# A helical minibinder at a methionine-bearing strand of a CHRD domain

A methionine on a β-strand marks this site on a CHRD domain protein from Variovorax. Its flexible, nonpolar side chain lies among valines, prolines and a second methionine, while the neighbouring backbone offers hydrogen-bonding partners. The binder is a helical miniprotein of 84 residues. All structures and binding changes described here come from computation, not experiment.

Target sequence: MMKILPLVVALALAACAQTDTSTSSMDTADVPAILTGAMEVPPVQTTSTGRALILVADDGTVSGIVEAPGMDGATALIEDDADAAVPVVVMLMPVADGRWEVPANTRLTPAQMSHHKAGKLHANVRSKAHPKGEVRAQLKSKPAAGATSAATK

Starting binder: MDLIELLKDPKNKRLLYQVANEYIQFKQEEGGERKKRLIKFIKEVYKKYLGKDISDEEALKTAKELLKFFKENGLDEPKEIFDN

Structure prediction before any mutation:
């Protein structure tokens, strides 16, 4: 009488997925900002959404893209929360339907850079249906105060 | 042969948006320095793209004509650059 012992090869639980939450930096600055109607002021009811990957260098140089498909007559802007009379800071160049780029050699003034560091700049996509804006996101800014790394005397 | 005719050509779309954003960027600066920078920029564009040296007076006149052109084409921020 032979009994076959089932050798259950326990799965190799190589389940340490390489999802490293332990990257020593928690830098999420490169994550696209999500543009929604809820972020408009006042809020806008829309099913449209968009994405902005906008980078502002320390010297004030601006680069990046905005994508927000499906809106008629749309334009993409960077605007300043602090300037209600003339809010437009940057007019983005359309490069395809629903896609815009920051033009080359775009640079913030020192005042606009100060507002950006305070979190006061936003991306806005205006449309025919919503001439003041349909979807909006605040631009992410890098913290200006990085001098706390070491107590030197 | 002038800057407006150059900017009407769709092949110069990148230059058009660059010029428009130069106007927007000057709205936050004091008037005298803003005008000097804009005049210098227009003279550089004329030299680079049209092969012409123009006077400061001609550049300032062009700057005023550019504002009208932007308004007619929906690029009409920033009006205050030329009203100070």
């Amino acid at each position: 009488m032979m009994k076959i012992l089932p050798l259950v090869v326990a799965l190799a639980l190589a389940a340490c997925a390489q999802t490293d939450t332990s990257t020593s930096s928690m830098d999420t600055a490169d994550v696209p900002a999500i543009l929604t109607g809820a972020m408009e002021v006042p809020p806008v009811q829309t099913t449209s959404t968009g994405r902005a990957l906008i980078l502002v260098a320390d010297d004030g140089t601006v680069s990046g893209i905005v994508e927000a498909p499906g809106m008629d007559g749309a334009t993409a802007l960077i605007e300043d929360d602090a300037d209600a009379a003339v809010p437009v800071v940057v007019m983005l160049m359309p490069v395809a339907d629903g896609r815009w780029e920051v033009p080359a050699n775009t640079r913030l003034t020192p005042a606009q850079m100060s507002h950006h560091k305070a979190g006061k700049l936003h991306a806005n996509v205006r449309s025919k249906a919503h001439p003041k804006g349909e979807v909006r996101a605040q631009l992410k800014s890098k913290p200006a105060a990085g001098a706390t790394s070491a107590a030197t005397k | 042969m002038d800057l407006i005719e150059l900017l009407k050509d769709p092949k110069n779309k990148r230059l058009l948006y660059q010029v428009a954003n130069e106007y927007i960027q000057f709205k936050q600066e004091e008037g005298g320095e803003r005008k000097k920078r804009l005049i210098k920029f227009i003279k550089e564009v004329y030299k680079k793209y049209l092969g012409k040296d123009i006077s400061d007076e001609e550049a300032l006149k062009t700057a005023k004509e550019l504002l009208k052109f932007f308004k007619e084409n929906g690029l009409d921020e920033p009006k205050e650059i030329f009203d100070n």

The binder's second helix lies along the target's Val88 to Pro94, with its fifth helix nearby. Each round mutates the parent sequence, meaning the best design so far. Mutations always refer to the binder.

## The second helix along the strand

Round one introduces Tyr17Asp, which likely loses heavily to the parent sequence on binding. The tyrosine rests against the target's Met91, Leu92, Met93 and Pro94, and the variant has no reliably modelled pose. A short, charged aspartate is probably a poor substitute for a broad ring on this nonpolar surface.

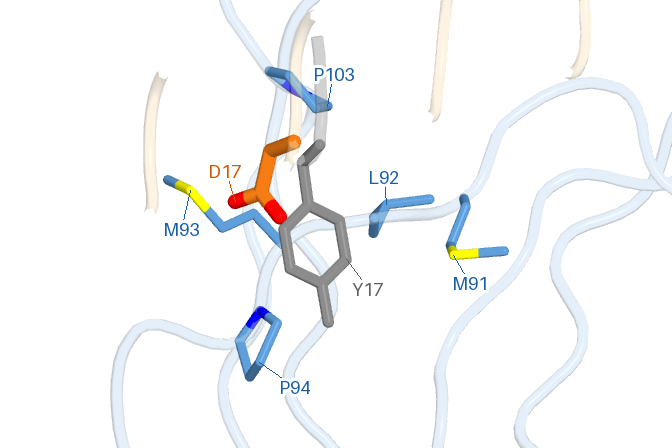
Tyr17Asp overlaid on the parent's pose near the target's Met91, Met93 and Pro94, with the old side chain gray, the new one orange and target residues blue. Throughout, dashed lines are the polar contacts of just the one model drawn; the text goes by what most predictions agree on, which may be fewer bonds.

Round two combines Gln25Ile, Gln28Ile, Glu29Arg and Glu80Phe, and one would expect this variant to bind far more weakly. In the parent, Gln25 hydrogen-bonds to the backbone of the target's Val89, and Gln28 lies against its Thr109 and Gln112. Glu29 has no stable contact, and Glu80 only grazes the target's Val86. No convincing complex emerges. Isoleucine's side chain cannot hydrogen-bond, but no single mutation can be blamed.

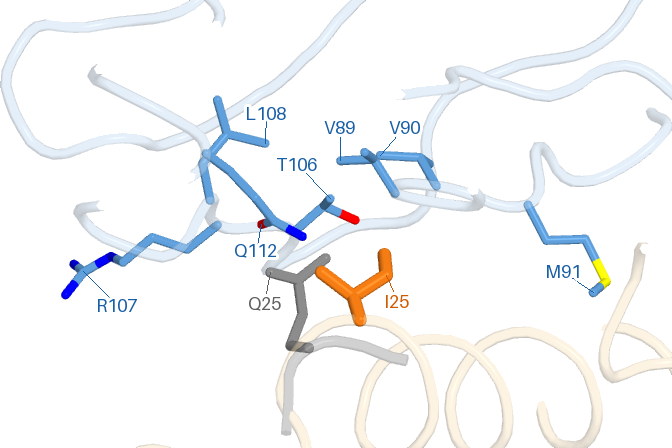
Gln25Ile near the target's Val89, Arg107 and Gln112.

In round three the binder receives Ile24Asp, and the predicted result is severe impairment. Ile24 nestles against the target's Val88, Val89 and Met91, whereas the variant cannot be placed with confidence. Burying a carboxylate there would probably cost it its water without supplying a compensating charge.

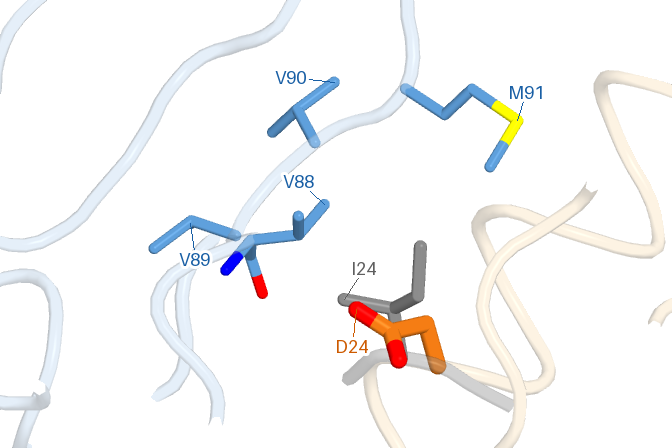
Ile24Asp overlaid on the parent's pose beside the target's Val88, Val89 and Met91.

Round four's Gln18Ile sharply decreases the computed affinity. Gln18 merely brushes the target's Ala104 and Asn105, yet the variant has no dependable pose. A polar amide may suit this loop better than a branched hydrocarbon, although so light a contact hardly explains the size of the loss.

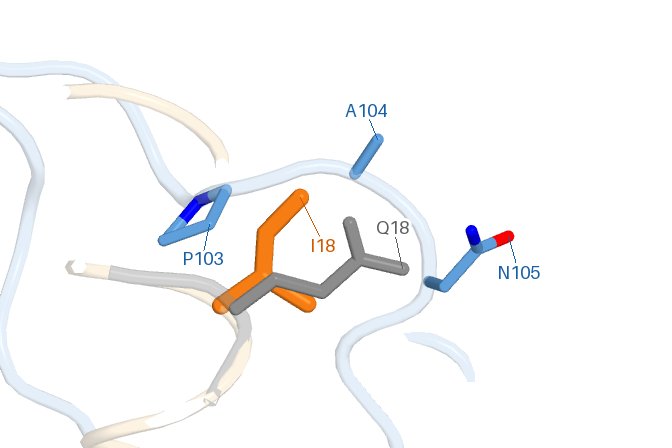
Gln18Ile beside the target's Pro103, Ala104 and Asn105.

## The supporting helices

Round five pairs Arg37Trp with Leu60Phe, and the pair likely wins on binding. Neither position, in the third and fourth helices respectively, makes lasting contact with the target before or after. Elsewhere, the binder's Gln25 moves its hydrogen bond from the backbone of the target's Val89 to that of Arg107, and the binder's Glu77 leaves the target's Val88. The aromatic side chains may adjust the binder's own packing, though their separate effects are unknown. Both enter the parent sequence.

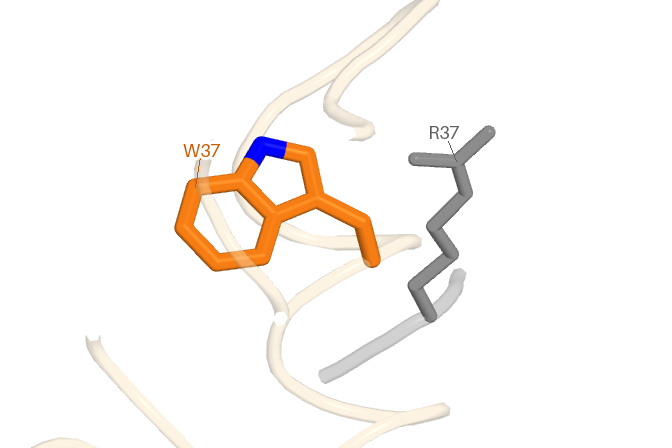
Arg37Trp, with the old binder overlaid on the new pose and no target residue close enough to draw.

Round six tests Ile81Val, which one would expect to bind more weakly than the new parent. Neither side chain holds a steady contact with the target, so the interface offers no explanation. The mutation is set aside.

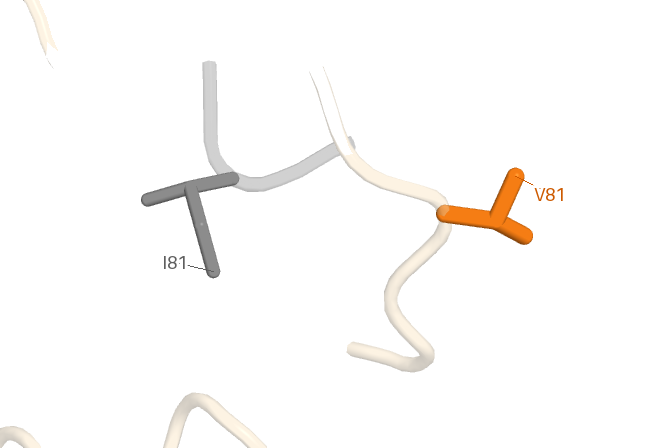
Ile81Val, with the old binder overlaid on the new pose and no target residue within drawing range.

## The two methionines and their flanking loops

Round seven brings Arg14Val, Asn21Gly, Asn73Arg and Leu75Ile, followed by a large predicted impairment. The parent's Arg14 leans on the target's Met93. Its Asn21 hydrogen-bonds to the backbone of Met91, Asn73 touches that methionine, and Leu75 meets both Met91 and Val88. The variant's placement is uncertain. Glycine removes the amide and tends to destabilize helices, but it is only one possible cause.

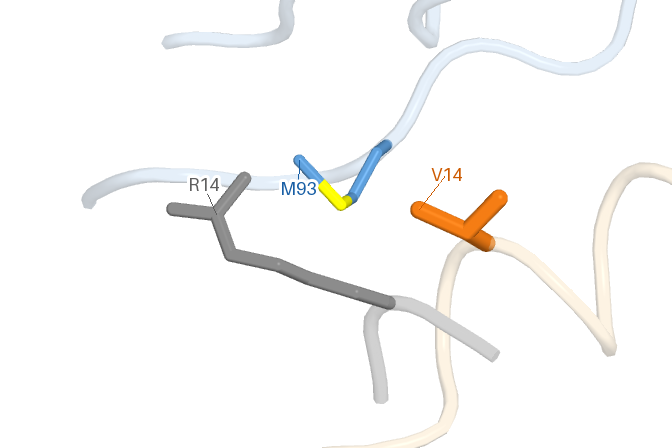
Arg14Val overlaid on the parent's pose next to the target's Met93.

In round eight, Arg14Glu increases the modelled affinity. Glutamate keeps arginine's contact with the target's Met93, adds one with Pro103, and hydrogen-bonds to the backbone of Ala104. The binder's Tyr17 now reaches Pro103 too. A carboxylate can accept a hydrogen bond from a backbone NH, which arginine's side chain cannot, and this plausibly secures the loop. Glu14 is carried forward.

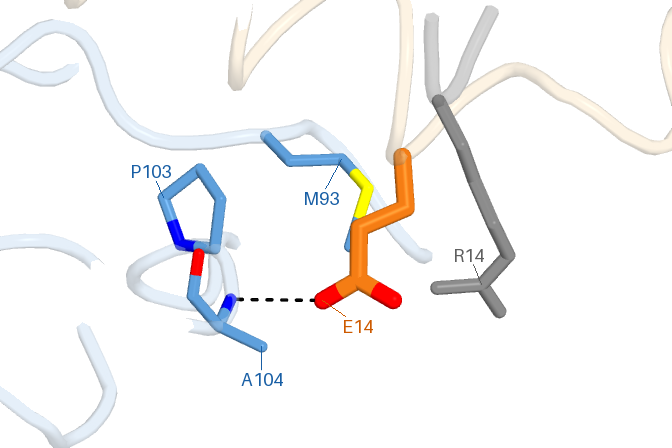
Arg14Glu among the target's Met93, Pro103 and Ala104.

Round nine's Lys13Tyr, Asn21Ile, Gln25His and Glu80Gln together likely lose by a wide margin. In the parent, Lys13 lies on the target's Met93 and Pro94 and hydrogen-bonds to the proline's backbone. Asn21 touches Val90 and bonds to the Met91 backbone, Gln25 bonds to Gln112 and the Arg107 backbone, and Glu80 rests on Pro87 while forming a salt bridge with Arg126. The variant yields no trustworthy pose, perhaps because so many polar pairings are disturbed at once.

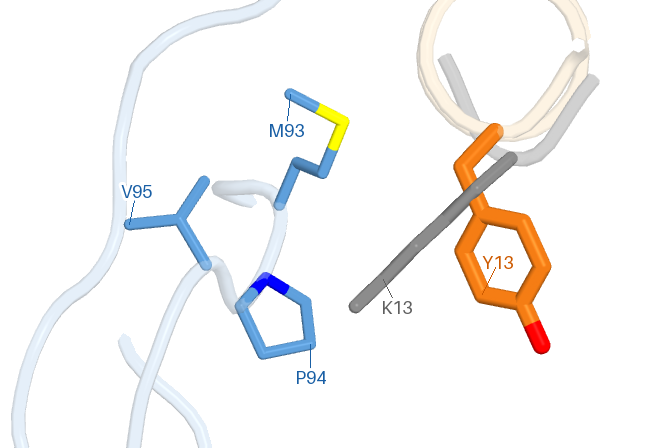
Lys13Tyr overlaid on the parent's pose by the target's Met93, Pro94 and Val95.

Round ten returns to Ile81Val, now alongside Glu14, and one would expect much weaker binding. Isoleucine skims the target's Val86 and Val88, while the shorter valine keeps no regular contact. The binder's Gln28 gains contact with Val86, but its Glu80 loses the salt bridge to the target's Arg126. A small change in packing may thus displace a neighbouring charge pair.

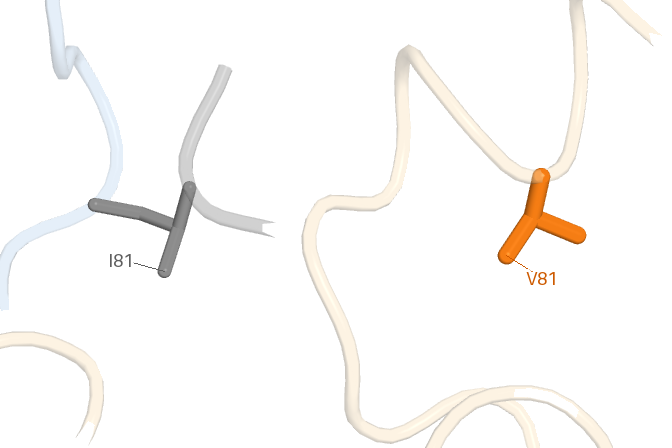
Ile81Val, with the earlier binder overlaid on the new pose and no target residue near enough to show.

Round eleven changes the binder by Glu14Lys and Leu75Pro, with strong impairment predicted. Lysine retains contact with the target's Met93 but loses Pro103 and the Ala104 hydrogen bond, while proline gives up leucine's hold on Met91. The binder's Asn21 also leaves Val90, its Gln28 loses a bond to the Val88 backbone, and its Gln25 switches from the Arg107 backbone to that of Val89. The result fits a preference for an acceptor at position 14, though the proline could be responsible as well.

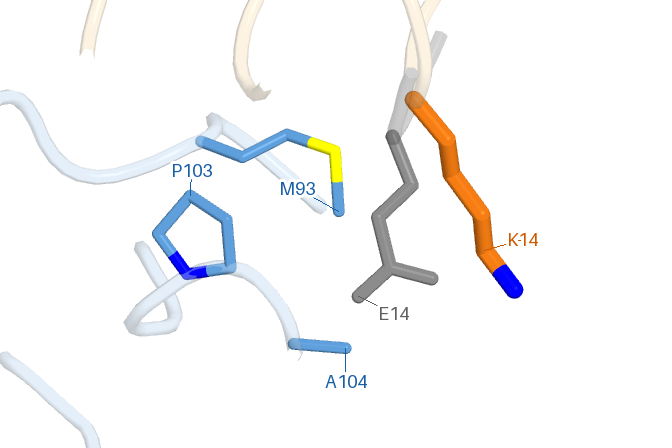
Glu14Lys beside the target's Met93, Pro103 and Ala104.

In round twelve, Gln28Ala, Glu65Lys, Pro78Ile and Ile81Val jointly increase the predicted affinity. Ala28 gives up glutamine's hydrogen bonds to the target's Gln112 and Val88 backbone, and only grazes Thr109 and Gln112. Position 65 stays off the interface. Ile78 keeps proline's contact with Met91 but not Val88, and Val81 settles on Val86, which isoleucine only skimmed. The binder's Gln25 trades the Arg107 backbone for that of Val89, and both it and Glu29 now meet Thr109.

The smaller residue at position 28 may let the helices seat differently, but no mutation can claim the gain alone. Ile81Val, twice unfavorable by itself, is either suited to its new neighbours or outweighed by them. All four mutations join the parent sequence.

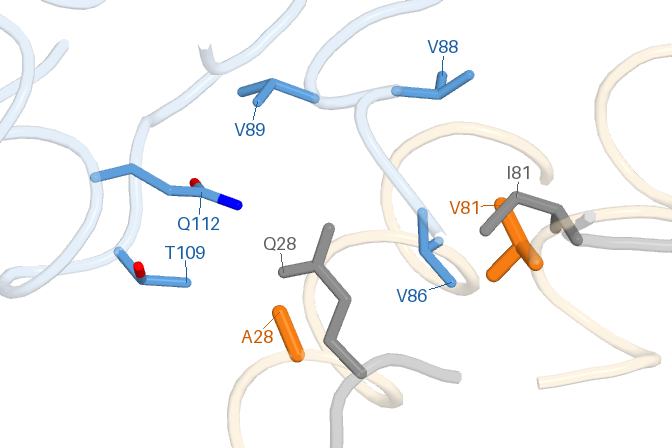
Gln28Ala and Ile81Val with the target's Val86, Val88, Thr109 and Gln112.

Round thirteen's Lys13Phe, Gln18Phe, Asn21Leu and Asn84Gln likely lose badly to this parent. There, the binder's Lys13, Gln18 and Asn21 hydrogen-bond to the target backbone at Pro94, Ala104 and Met91 respectively, and Asn84 touches Val86. No credible pose is found for the variant. Phenylalanine and leucine side chains cannot make such bonds, which suggests that a nonpolar-looking site can still need polar partners.

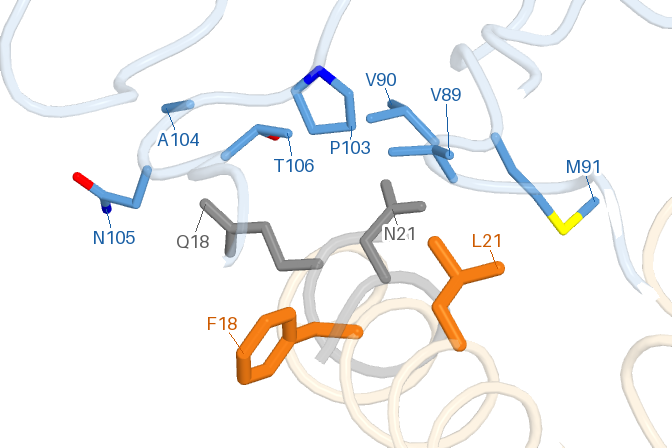
Asn21Leu and Gln18Phe overlaid on the parent's pose near the target's Val90, Met91 and Ala104.

## The rim and the scaffold behind it

Round fourteen joins Met1Pro to Glu22His, and one would expect far weaker binding. Neither position engages the target steadily in either design. Even so, the binder's Lys13 loses its packing on the target's Pro94, its Glu77 loses contact with Arg126, and its Gln25 shifts from the Val89 backbone to that of Arg107. Any effect appears to be indirect.

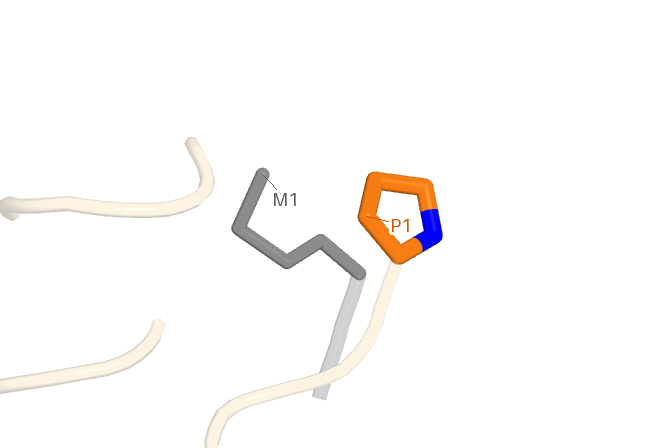
Met1Pro, with no target residue close enough to draw.

Round fifteen applies Leu16Ile and Glu22His, and a large impairment is computed. Position 16 remains out of contact, while histidine just reaches the target's Asn105. The binder's Glu14, Gln25 and Glu77 lose their packing on the target's Pro103, Thr109 and Arg126 respectively. Suspicion falls on His22, shared with the previous round, but it is never tested alone.

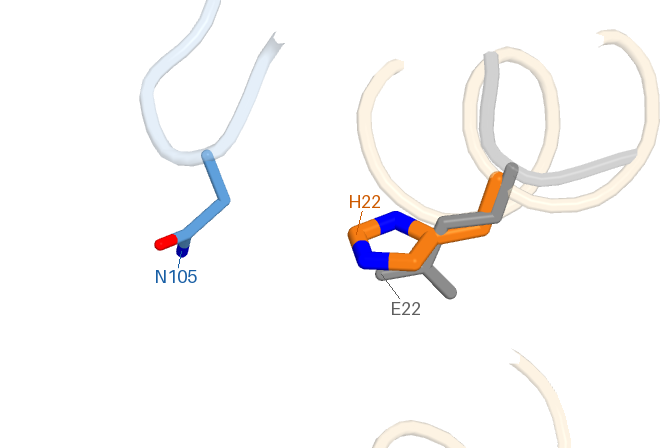
Glu22His next to the target's Asn105.

In round sixteen, Ile4Val decreases the predicted affinity. Neither residue at this first-helix position has a sustained target contact, yet the binder's Glu14 slips off the target's Pro103. Removing a methylene group may loosen the support behind the second helix.

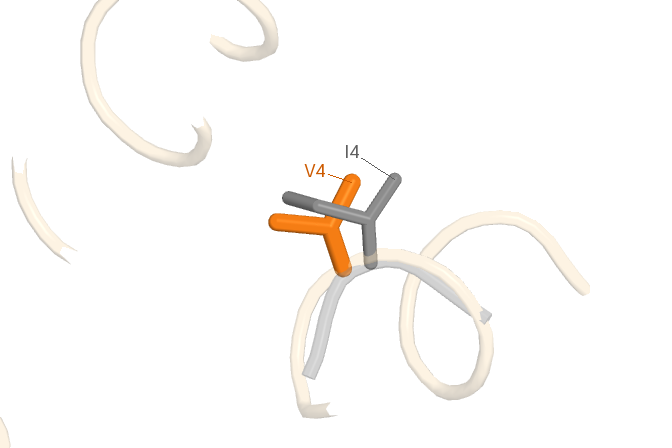
Ile4Val, with no target residue within drawing range.

Round seventeen's Arg34Gly likely loses to the parent sequence. This third-helix position lacks steady target contact before and after, so contacts do not account for the result. Glycine's flexibility may weaken the helix.

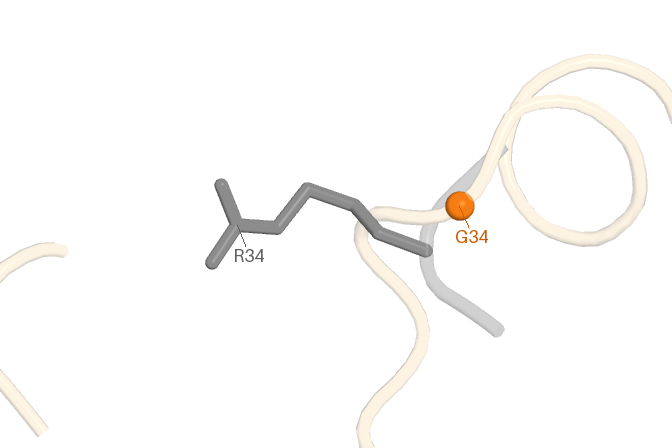
Arg34Gly, with the old binder overlaid on the new pose and no target residue near enough to show.

Round eighteen makes Phe26Tyr, and one would expect the variant to bind much more weakly. Although it belongs to the second helix, neither ring has a lasting contact with the target, leaving the loss unexplained at the interface. The added hydroxyl may fit poorly within the binder itself.

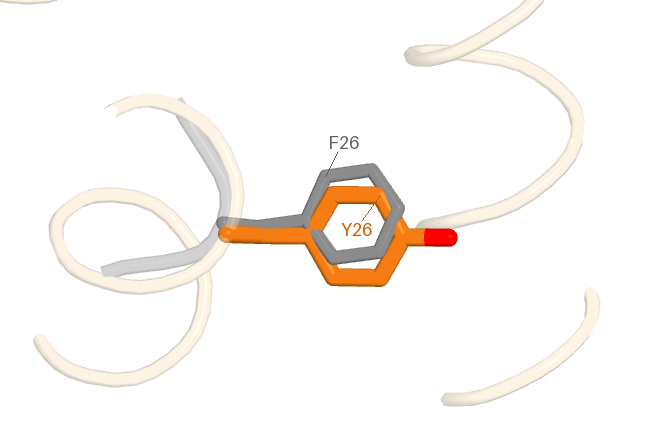
Phe26Tyr, with no target residue close enough to draw.

## What the target asks of a binder

The best design comes from round twelve and carries Arg14Glu, Gln28Ala, Arg37Trp, Leu60Phe, Glu65Lys, Pro78Ile and Ile81Val. Its interface is modelled with confidence, and it is predicted to bind far better than the starting binder.

Final binder: MDLIELLKDPKNKELLYQVANEYIQFKAEEGGERKKWLIKFIKEVYKKYLGKDISDEEAFKTAKKLLKFFKENGLDEIKEVFDN

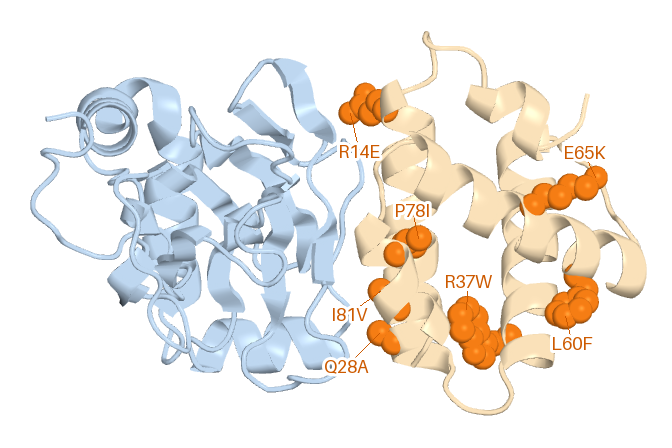
The whole final complex, with the target pale blue, the binder pale orange and side chains that differ from the start as orange spheres.

The predictions favor a nonpolar centre around the target's Met91. The binder supplies an aromatic Tyr17 that extends to Met93, Pro94 and Pro103, and aliphatic side chains at Ile24, Leu75 and Ile78. Its Val81 covers the target's Val86, though valine is favored there only in combination with other mutations.

Around this centre, the models favor side chains that can hydrogen-bond to the target's backbone: Lys13 to Pro94, Glu14 and Gln18 to Ala104, Asn21 to Met91, and Gln25 to Val89. Single mutations support the choices at positions 14 and 18, while the others rest on contacts and combined mutations. On the fifth helix, Glu77 hydrogen-bonds to the target's Thr75, and an acidic Glu80 pairs with its Arg126 and Lys132.

The predictions argue against aspartate at positions 17 and 24, and against exchanging the backbone-binding polar residues for hydrophobic ones. They also favor keeping the binder's Ile4, Phe26 and Arg34, where mutation lowers computed binding even without direct contact with the target.